# Side-chain substitutions in a minibinder against a nuclear transport factor 2 family protein

Target, a nuclear transport factor 2 family protein from Alteromonadales: MKTTRTIMASAFLSLLSVGVMAKADCTADCQLSKVNQYFDALDTVSYKGSTVADIDALIGLMHDEVKYEHVEYLANFDKPAWRRAFLRNHESGRYDSATNREIRVLRTIPGKNHVAVEYAYGFNQADGSWQRQEPRLAVFGFKEGKISLIRELW

Starting minibinder, 92 residues: SEAERDRAIDRVIEALREGLRARGRDADAEALSDVSVGDFLLDHPQYLRAALEEDPEEIRVPQPDGIIKAPLTPEVKEALRAFLAVLDEEAR

Predicted complex (target, then binder):
């Protein structure tokens, strides 16, 4: 009685998928990640000792056709105008030295290529709490995996 | 120049604080952040121009911890006009 069983060698098939990145659509999880990256980059730009490279990292999250809108303050920036505004504020020399300030996303409501975002500035306290300030509303839009709209509604 | 711009910003901040203190709002005057006011003025000249034209009783000055509704006094308006004039000179 012959029983032949082919045992596949336990070859390491951790094939070099290294460097091969599938171009997946930027879905809701990707979009929420971009929103969080934006606010982290904005925090970084606002701290004392920030650099032009930090500004370019923030701007690099944005699509070339991005629009920044602030409804109350009548602001409308394209990408170059937005970069110039950050550069001007950086050159003012009026940096906040308060390193305990942190922006946090409070809520998100995903939509088709858009995310409604409730966020707030806050201050990290010695007891480990984060003292939230007044919440703010913004809408983020996305195109080709990059932020294409930020509309501030506060 | 940057120095002229910074002096004009400082005059707006001082005028905002004086208007708040004159109305017994010392806590709001103390809460104004020089950095936040400076950024606000540089980012939103269109809002400032609209405020000077429409002459509301107050303007909405954003801070990290909320909005301060600051009186649009004659002194604040004059400081805002001076600041905007510096911006106009720099844009030429």
């Amino acid at each position: 009685m012959k029983t032949t069983r082919t045992i596949m060698a336990s070859a390491f098939l951790s094939l070099l998928s290294v460097g091969v990145m599938a171009k997946a659509d930027c879905t809701a999880d990707c979009q929420l990640s971009k929103v969080n990256q934006y606010f982290d980059a904005l925090d970084t730009v606002s701290y004392k000792g920030s650099t032009v490279a930090d500004i370019d990292a923030l701007i690099g999250l944005m699509h070339d056709e991005v629009k920044y809108e602030h409804v109350e303050y009548l602001a409308n920036f394209d990408k170059p105008a937005w970069r110039r505004a950050f550069l001007r504020n950086h050159e003012s020399g009026r940096y906040d030295s308060a390193t305990n300030r942190e922006i946090r996303v409070l809520r998100t409501i995903p939509g088709k290529n858009h995310v409604a975002v409730e966020y707030a500035y806050g201050f990290n306290q010695a007891d480990g709490s984060w003292q939230r300030q007044e919440p703010r509303l913004a809408v983020f839009g996305f195109k080709e995996g990059k932020i294409s709209l930020i509309r501030e509604l506060w | 120049s940057e120095a002229e711009r910074d002096r004009a910003i400082d005059r707006v901040i001082e005028a905002l604080r004086e208007g708040l203190r004159a109305r017994g709002r010392d806590a709001d005057a103390e809460a104004l952040s020089d950095v936040s006011v400076g950024d606000f003025l540089l980012d939103h000249p269109q809002y400032l121009r609209a405020a000077l034209e429409e002459d509301p009783e107050e303007i909405r000055v954003p801070q990290p911890d909320g909005i301060i509704k600051a009186p649009l006094t004659p002194e604040v308006k004059e400081a805002l006009r001076a600041f905007l004039a510096v911006l106009d000179e720099e844009a030429r």

The target site combines aromatic residues (Tyr73, Tyr121, Phe123, Trp154) with basic (Arg88, Arg94, Arg101) and acidic ones (Glu72, Asp96, Glu134). All structures and binding effects are computed, and none has been tested experimentally. Each step makes two substitutions in the incumbent, the best binder design so far, and these are discarded unless stated otherwise.

## Step 1: Glu2Leu/Tyr47Trp

Binder Glu2 lies near the like-charged target Glu91, and binder Tyr47, in helix 4, rests against target Tyr73. The pair is predicted to diminish binding greatly. No reliable pose emerges; the larger indole may fit poorly, outweighing any relief of repulsion.

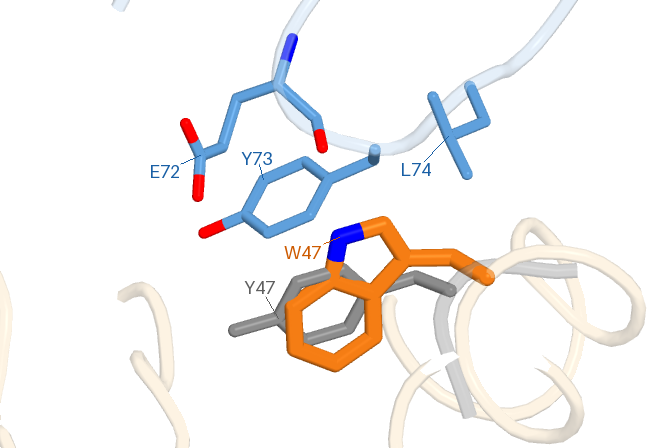
Tyr47Trp overlaid on the incumbent's pose, with the old side chain gray, the new one orange, and target Glu72, Tyr73 and Leu74 blue. Throughout, dashed lines are the polar contacts of just the one model drawn; the discussion ignores those that don't recur across predictions.

## Step 2: Ile9Gln/Ile67Arg

Binder Ile9 grazes target Arg94, while Ile67, in binder strand 2, packs against target Trp154. The change is computed to be strongly unfavorable. The binder's placement becomes uncertain, perhaps because arginine is a poor replacement for a compact hydrophobic contact.

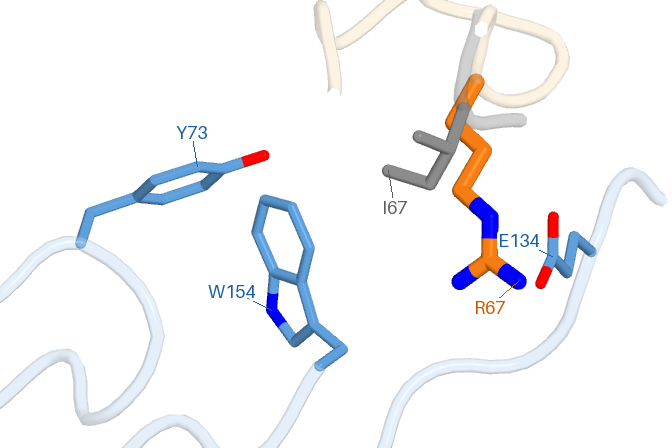
Ile67Arg overlaid on the incumbent's pose, with target Tyr73, Glu134 and Trp154.

## Step 3: Asp10Asn/Phe40Met

Binder Asp10 has no stable target partner; Phe40, in binder helix 3, contacts target Tyr73. Predicted binding is essentially unchanged, and the incumbent stays. Methionine loses the contact, suggesting that this ring is dispensable.

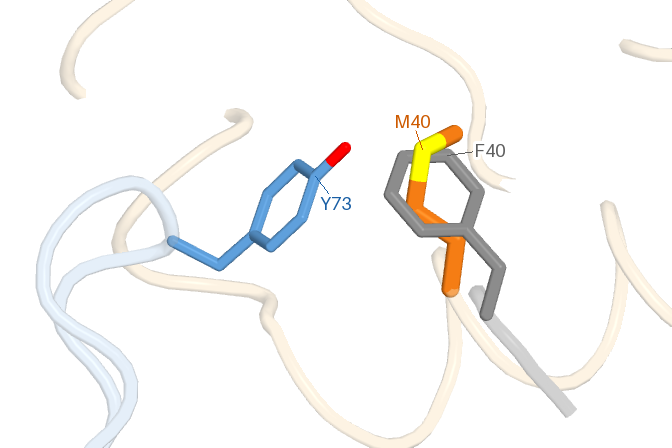
Phe40Met beside target Tyr73.

## Step 4: Asp34Asn/Pro64Gln

Binder Asp34 brushes target Arg94, and binder loop residue Pro64 lies against target Tyr121 and Phe123. The computed effect is neutral. Asparagine keeps the light contact, while glutamine hydrogen-bonds to target Ser97, possibly offsetting the lost packing.

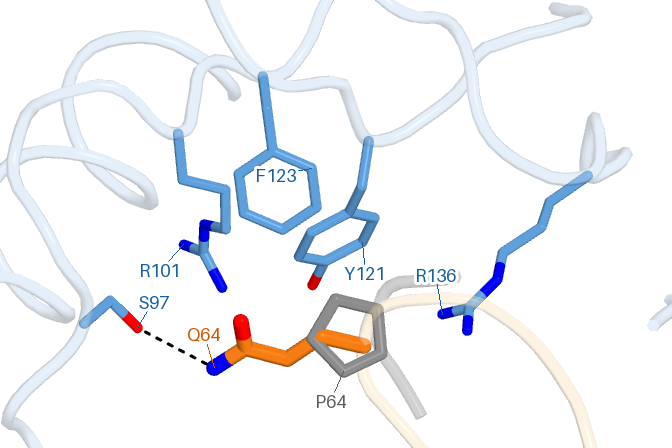
Pro64Gln with target Ser97, Tyr121 and Phe123.

## Step 5: Asp43Gln/Ala50Asp

Asp43, in binder helix 3, hydrogen-bonds to target Asn89, and binder Ala50 just reaches target Leu74. Binding is predicted to diminish sharply. Without a dependable pose, the lost carboxylate and the new charge beside leucine are both plausible causes.

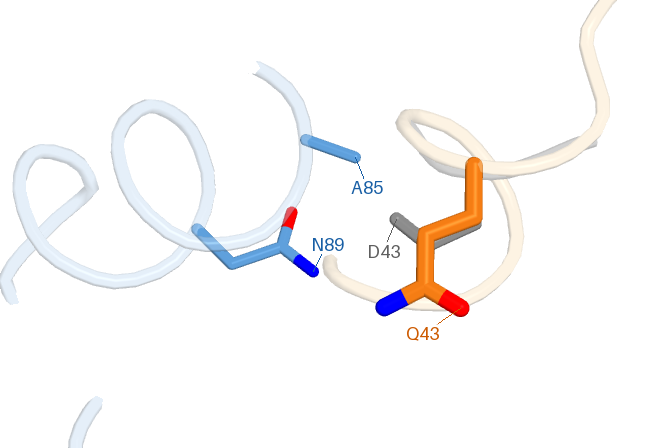
Asp43Gln overlaid on the incumbent's pose, with target Ala85 and Asn89.

## Step 6: Phe40Met/Tyr47Gln

Both original binder rings pack against target Tyr73. Replacing them is computed to be highly unfavorable and leaves no well-defined complex. Since Phe40Met is tolerated in step 3, the likely cause is losing binder Tyr47, or both rings together.

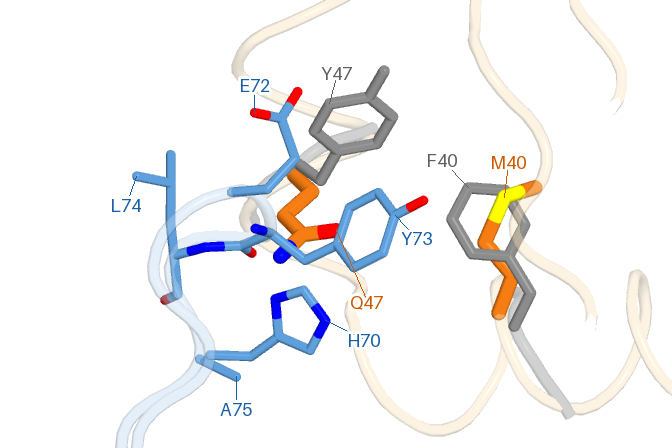
Tyr47Gln and Phe40Met overlaid on the incumbent's pose, with target Glu72, Tyr73 and Leu74.

## Step 7: Pro64Asp/Gly66Arg

Binder Pro64 contacts target Tyr121 and Phe123, and binder Gly66 skims target Glu134. The pair is predicted to boost binding and joins the incumbent.

Aspartate forms a salt bridge with target Arg101 and still packs on target Tyr121, whereas the new arginine's contact stays marginal. Binder Arg5 gains a hydrogen bond to target Ser92, and binder Asp65 a backbone-to-backbone one with target Glu134. Because uncharged glutamine at position 64 brings no gain in step 4, charge pairing is a likely contributor.

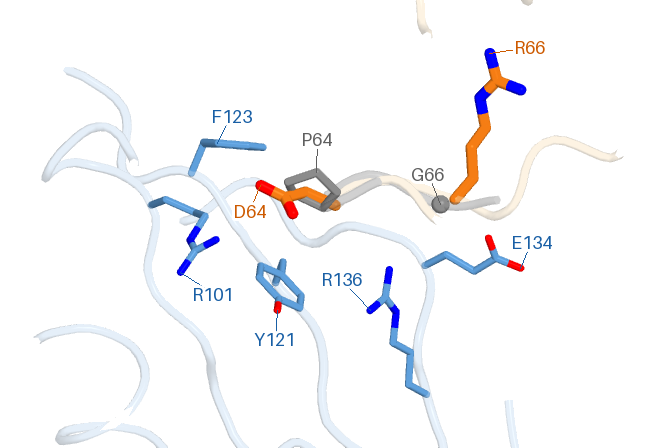
Pro64Asp and Gly66Arg with target Arg101, Tyr121, Phe123 and Glu134.

## Step 8: Tyr47Ile/Ile67Trp

Binder Tyr47 touches target Glu72 and Tyr73; binder Ile67 contacts target Trp154 and makes a backbone hydrogen bond to target Glu134. The computed result is very unfavorable, with no trustworthy pose. Both replacements are hydrophobic, so shape probably matters at one or both positions.

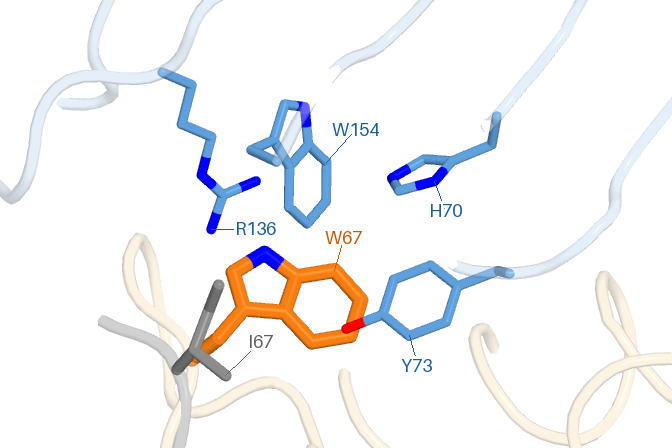
Ile67Trp overlaid on the incumbent's pose, with target Tyr73, Arg136 and Trp154.

## Step 9: Arg5Tyr/Leu42Trp

Binder Arg5 hydrogen-bonds to target Ser92. Binder Leu42 packs against target Arg88 and Arg94, with a backbone hydrogen bond to the former. These substitutions are predicted to diminish binding. Tyrosine finds no lasting partner and tryptophan retains only target Arg88; either loss could be responsible.

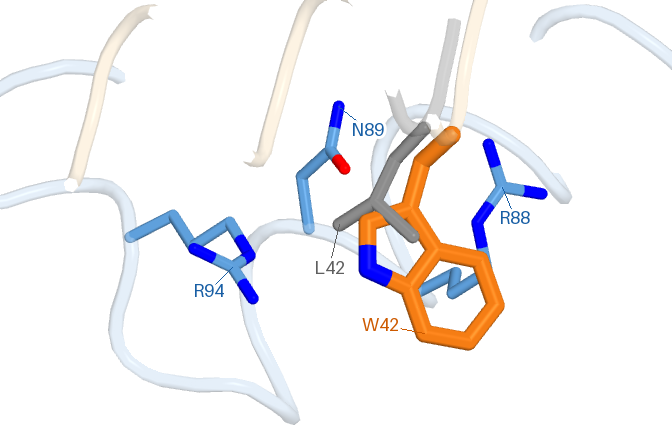
Leu42Trp with target Arg88, Asn89 and Arg94.

## Step 10: Val35Leu/Asp65Lys

Val35, in binder helix 3, rests on target Arg94. Binder loop residue Asp65 contacts target Gln133 and the backbone of target Glu134. The combination is computed to be unfavorable.

Leucine makes only glancing contacts, and lysine moves to target Phe123, losing the backbone bond. Binder Gln46 gains packing on target Leu74, but binder Arg5 releases target Ser92. A poorer fit of either helix or loop may explain the result.

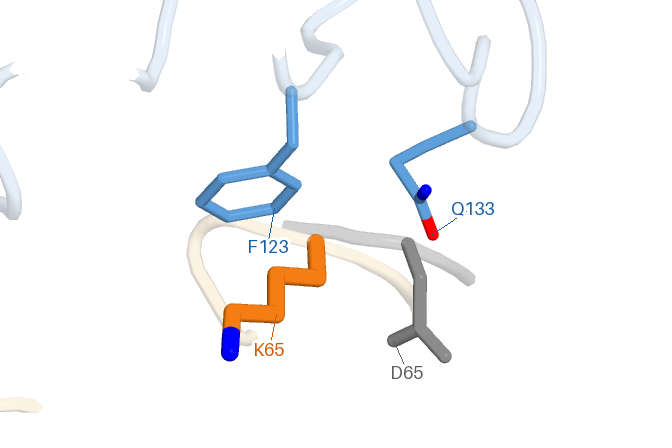
Asp65Lys with target Phe123 and Gln133.

## Step 11: Asp65Lys/Arg66Met

Binder Asp65 touches target Gln133 and pairs through its backbone with target Glu134, which binder Arg66 grazes. Predicted binding diminishes. Lysine packs against target Phe123 and Gln133, and methionine disengages. The hydrogen bonds to target Glu134 and Ser92 disappear again, which suggests the shared lysine is at fault without isolating it.

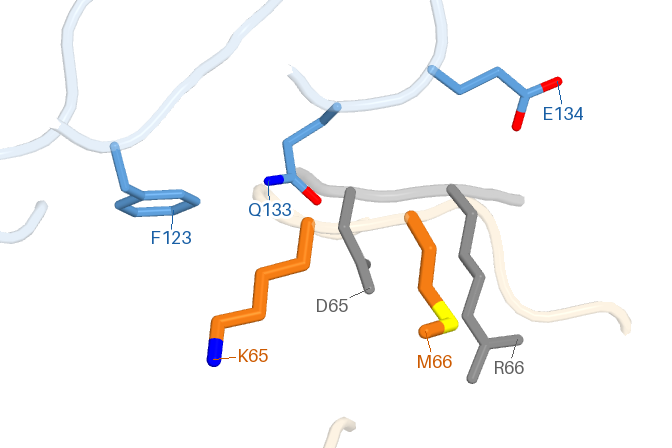
Asp65Lys and Arg66Met with target Phe123, Gln133 and Glu134.

## Step 12: Asp6Thr/Asp43Ala

In the incumbent, Asp6 forms a salt bridge with target Arg94, and Asp43 forms one with target Arg88 while hydrogen-bonding to target Asn89. Removing both charges is computed to be unfavorable. Only faint contacts remain at these positions, consistent with the target arginines preferring acidic partners.

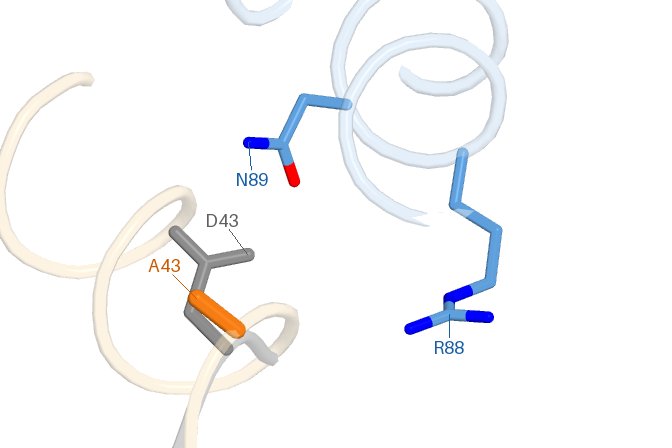
Asp43Ala with target Arg88 and Asn89.

## Step 13: Arg60Met/Pro62Ile

In binder strand 1, Arg60 makes a salt bridge with target Glu72 and a backbone hydrogen bond to target Tyr73, while Pro62 lies against target Tyr73 and Trp154. The change is predicted to diminish binding severely. No convincing pose results, possibly because the charge pair is lost or the strand changes shape.

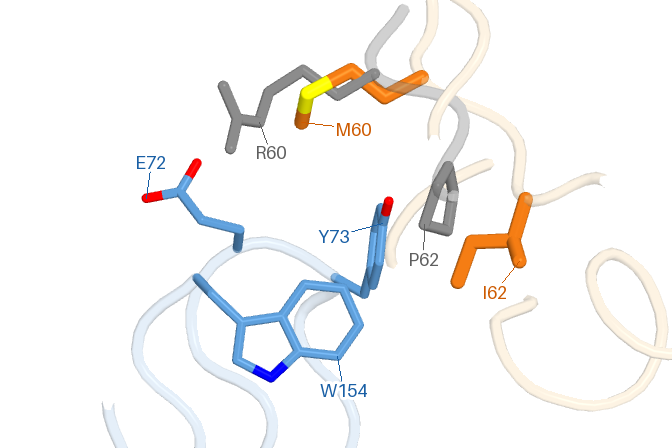
Arg60Met and Pro62Ile with target Glu72, Tyr73 and Trp154.

## Step 14: Ile9Trp/Asp65Gln

Binder Ile9 lightly touches target Arg94, and binder Asp65 engages target Gln133 and Glu134. This pair is computed to be strongly unfavorable.

The binder shifts: tryptophan has no stable contact, glutamine meets target Tyr121, and binder Leu41 reaches target Tyr73. Polar links to target Ser92, Arg94 and Arg88 break, probably costing more than the new packing returns.

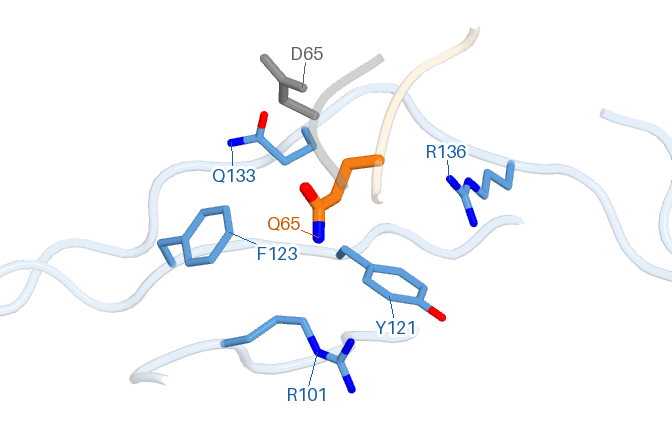
Asp65Gln with target Tyr121, Phe123 and Gln133.

## Step 15: Ala50Met/Arg60Ile

Binder Ala50 borders target Leu74, and binder Arg60 pairs with target Glu72. Modeled binding diminishes steeply, and the pose is unresolved. As in step 13, the missing salt bridge is a plausible cause, although crowding by methionine may contribute.

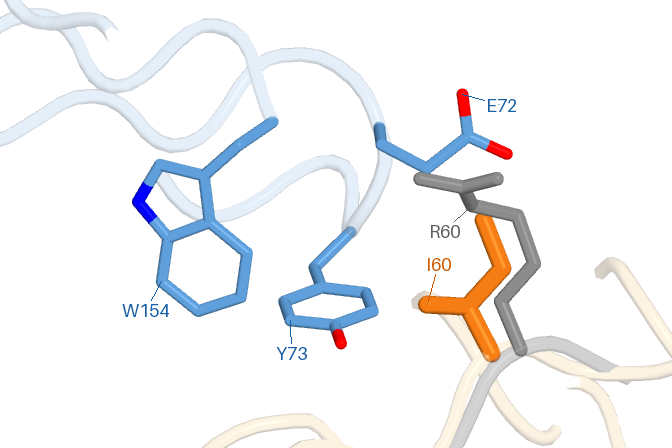
Arg60Ile with target Glu72, Tyr73 and Trp154.

## Step 16: Val35Thr/Asp64Glu

Binder Val35 packs against target Arg94, and binder Asp64 contacts target Arg101 and Tyr121. The substitutions are computed to be favorable, and both are carried forward.

Threonine, similar in shape to valine, keeps the packing and adds a hydrogen bond to target Asp96. The longer glutamate keeps its salt bridge and packing and also hydrogen-bonds to target Ser97. Either addition could underlie the gain.

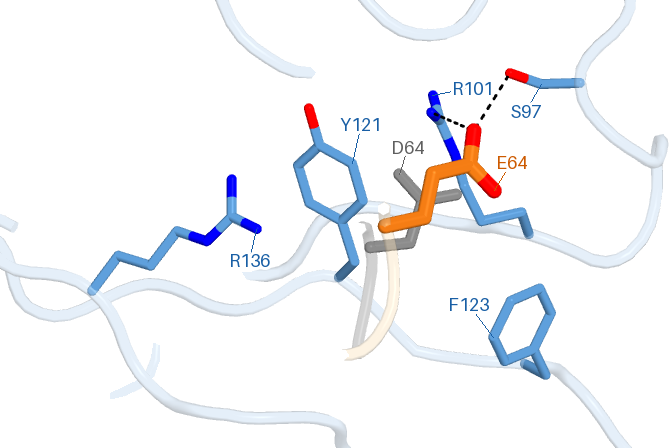
Asp64Glu with target Ser97, Arg101 and Tyr121.

## Step 17: His44Leu/Ala50Thr

Binder loop residue His44 leans on target Tyr73, and binder Ala50 scarcely meets target Leu74. The pair is predicted to diminish binding. Leucine preserves the tyrosine contact, and both threonine and binder Gln46 pack against target Leu74, so the contacts do not explain the decline.

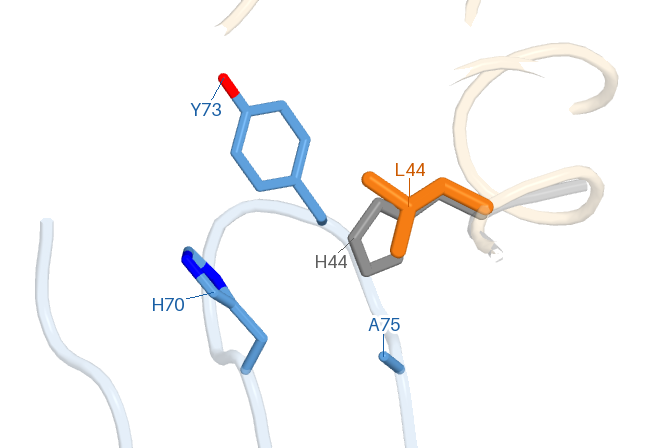
His44Leu with target His70, Tyr73 and Ala75.

## Step 18: Asp65Gly/Pro74Glu

Binder Asp65 now contacts only target Gln133, and Pro74, in binder helix 5, has no persistent target partner. The change is predicted to boost binding and is retained.

Glycine restores the backbone hydrogen bond with target Glu134, while the new glutamate stays unengaged. Binder Asp34 gains a backbone hydrogen bond to target Arg94, and binder Asp39 packs against target Asn89. Binder Gln63 loses its backbone bond to target Arg136, and binder Glu64 loses its packing. Glycine's flexibility may help the loop settle, although its effect is not isolated.

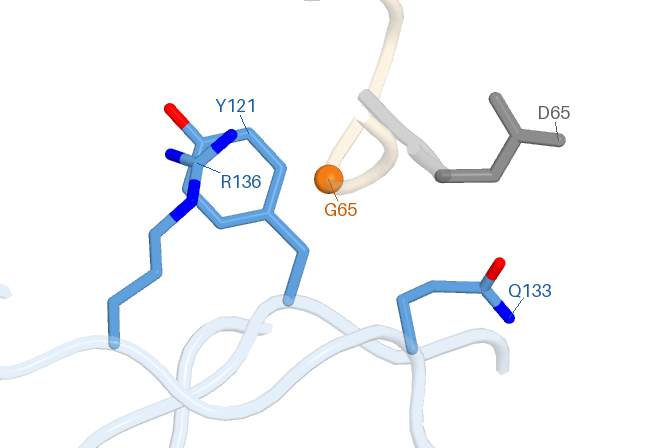
Asp65Gly with target Tyr121, Gln133 and Arg136.

## The resulting design

The best design overall: SEAERDRAIDRVIEALREGLRARGRDADAEALSDTSVGDFLLDHPQYLRAALEEDPEEIRVPQEGRIIKAPLTEEVKEALRAFLAVLDEEAR

It carries Val35Thr/Pro64Glu/Asp65Gly/Gly66Arg/Pro74Glu, has a confidently modeled interface, and is predicted to bind far better than the starting design.

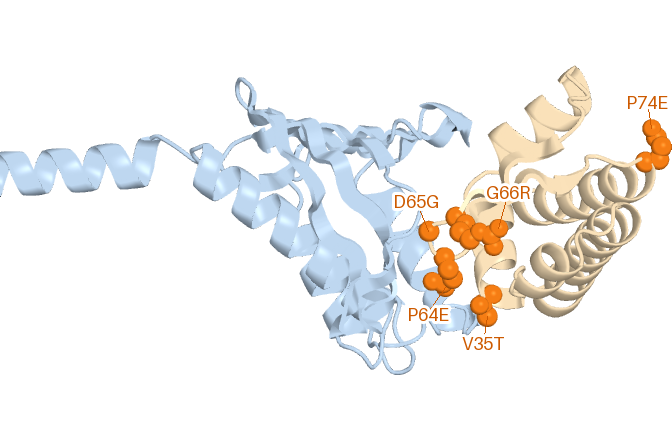
The final complex, with the target pale blue, the binder pale orange, and side chains that differ from the start as orange spheres.

## What the predictions favor

Because substitutions come in pairs, preferences at single positions are inferences. Around target Tyr73 and Trp154, the predictions favor keeping binder His44, the aromatic Tyr47, and the compact, nonpolar Pro62 and Ile67. Binder position 40 tolerates methionine.

They also favor complementary charges: binder Arg60 opposite target Glu72, and acidic side chains at binder positions 6, 43 and 64 opposite target Arg94, Arg88 and Arg101, respectively. Threonine at binder position 35 offers target Asp96 a hydroxyl, and glycine at binder position 65 suits backbone pairing with target Glu134.

On the binder, the predictions argue against removing these charges, enlarging Ala50, placing lysine or glutamine at position 65, or introducing tryptophan at positions 9, 42, 47 or 67.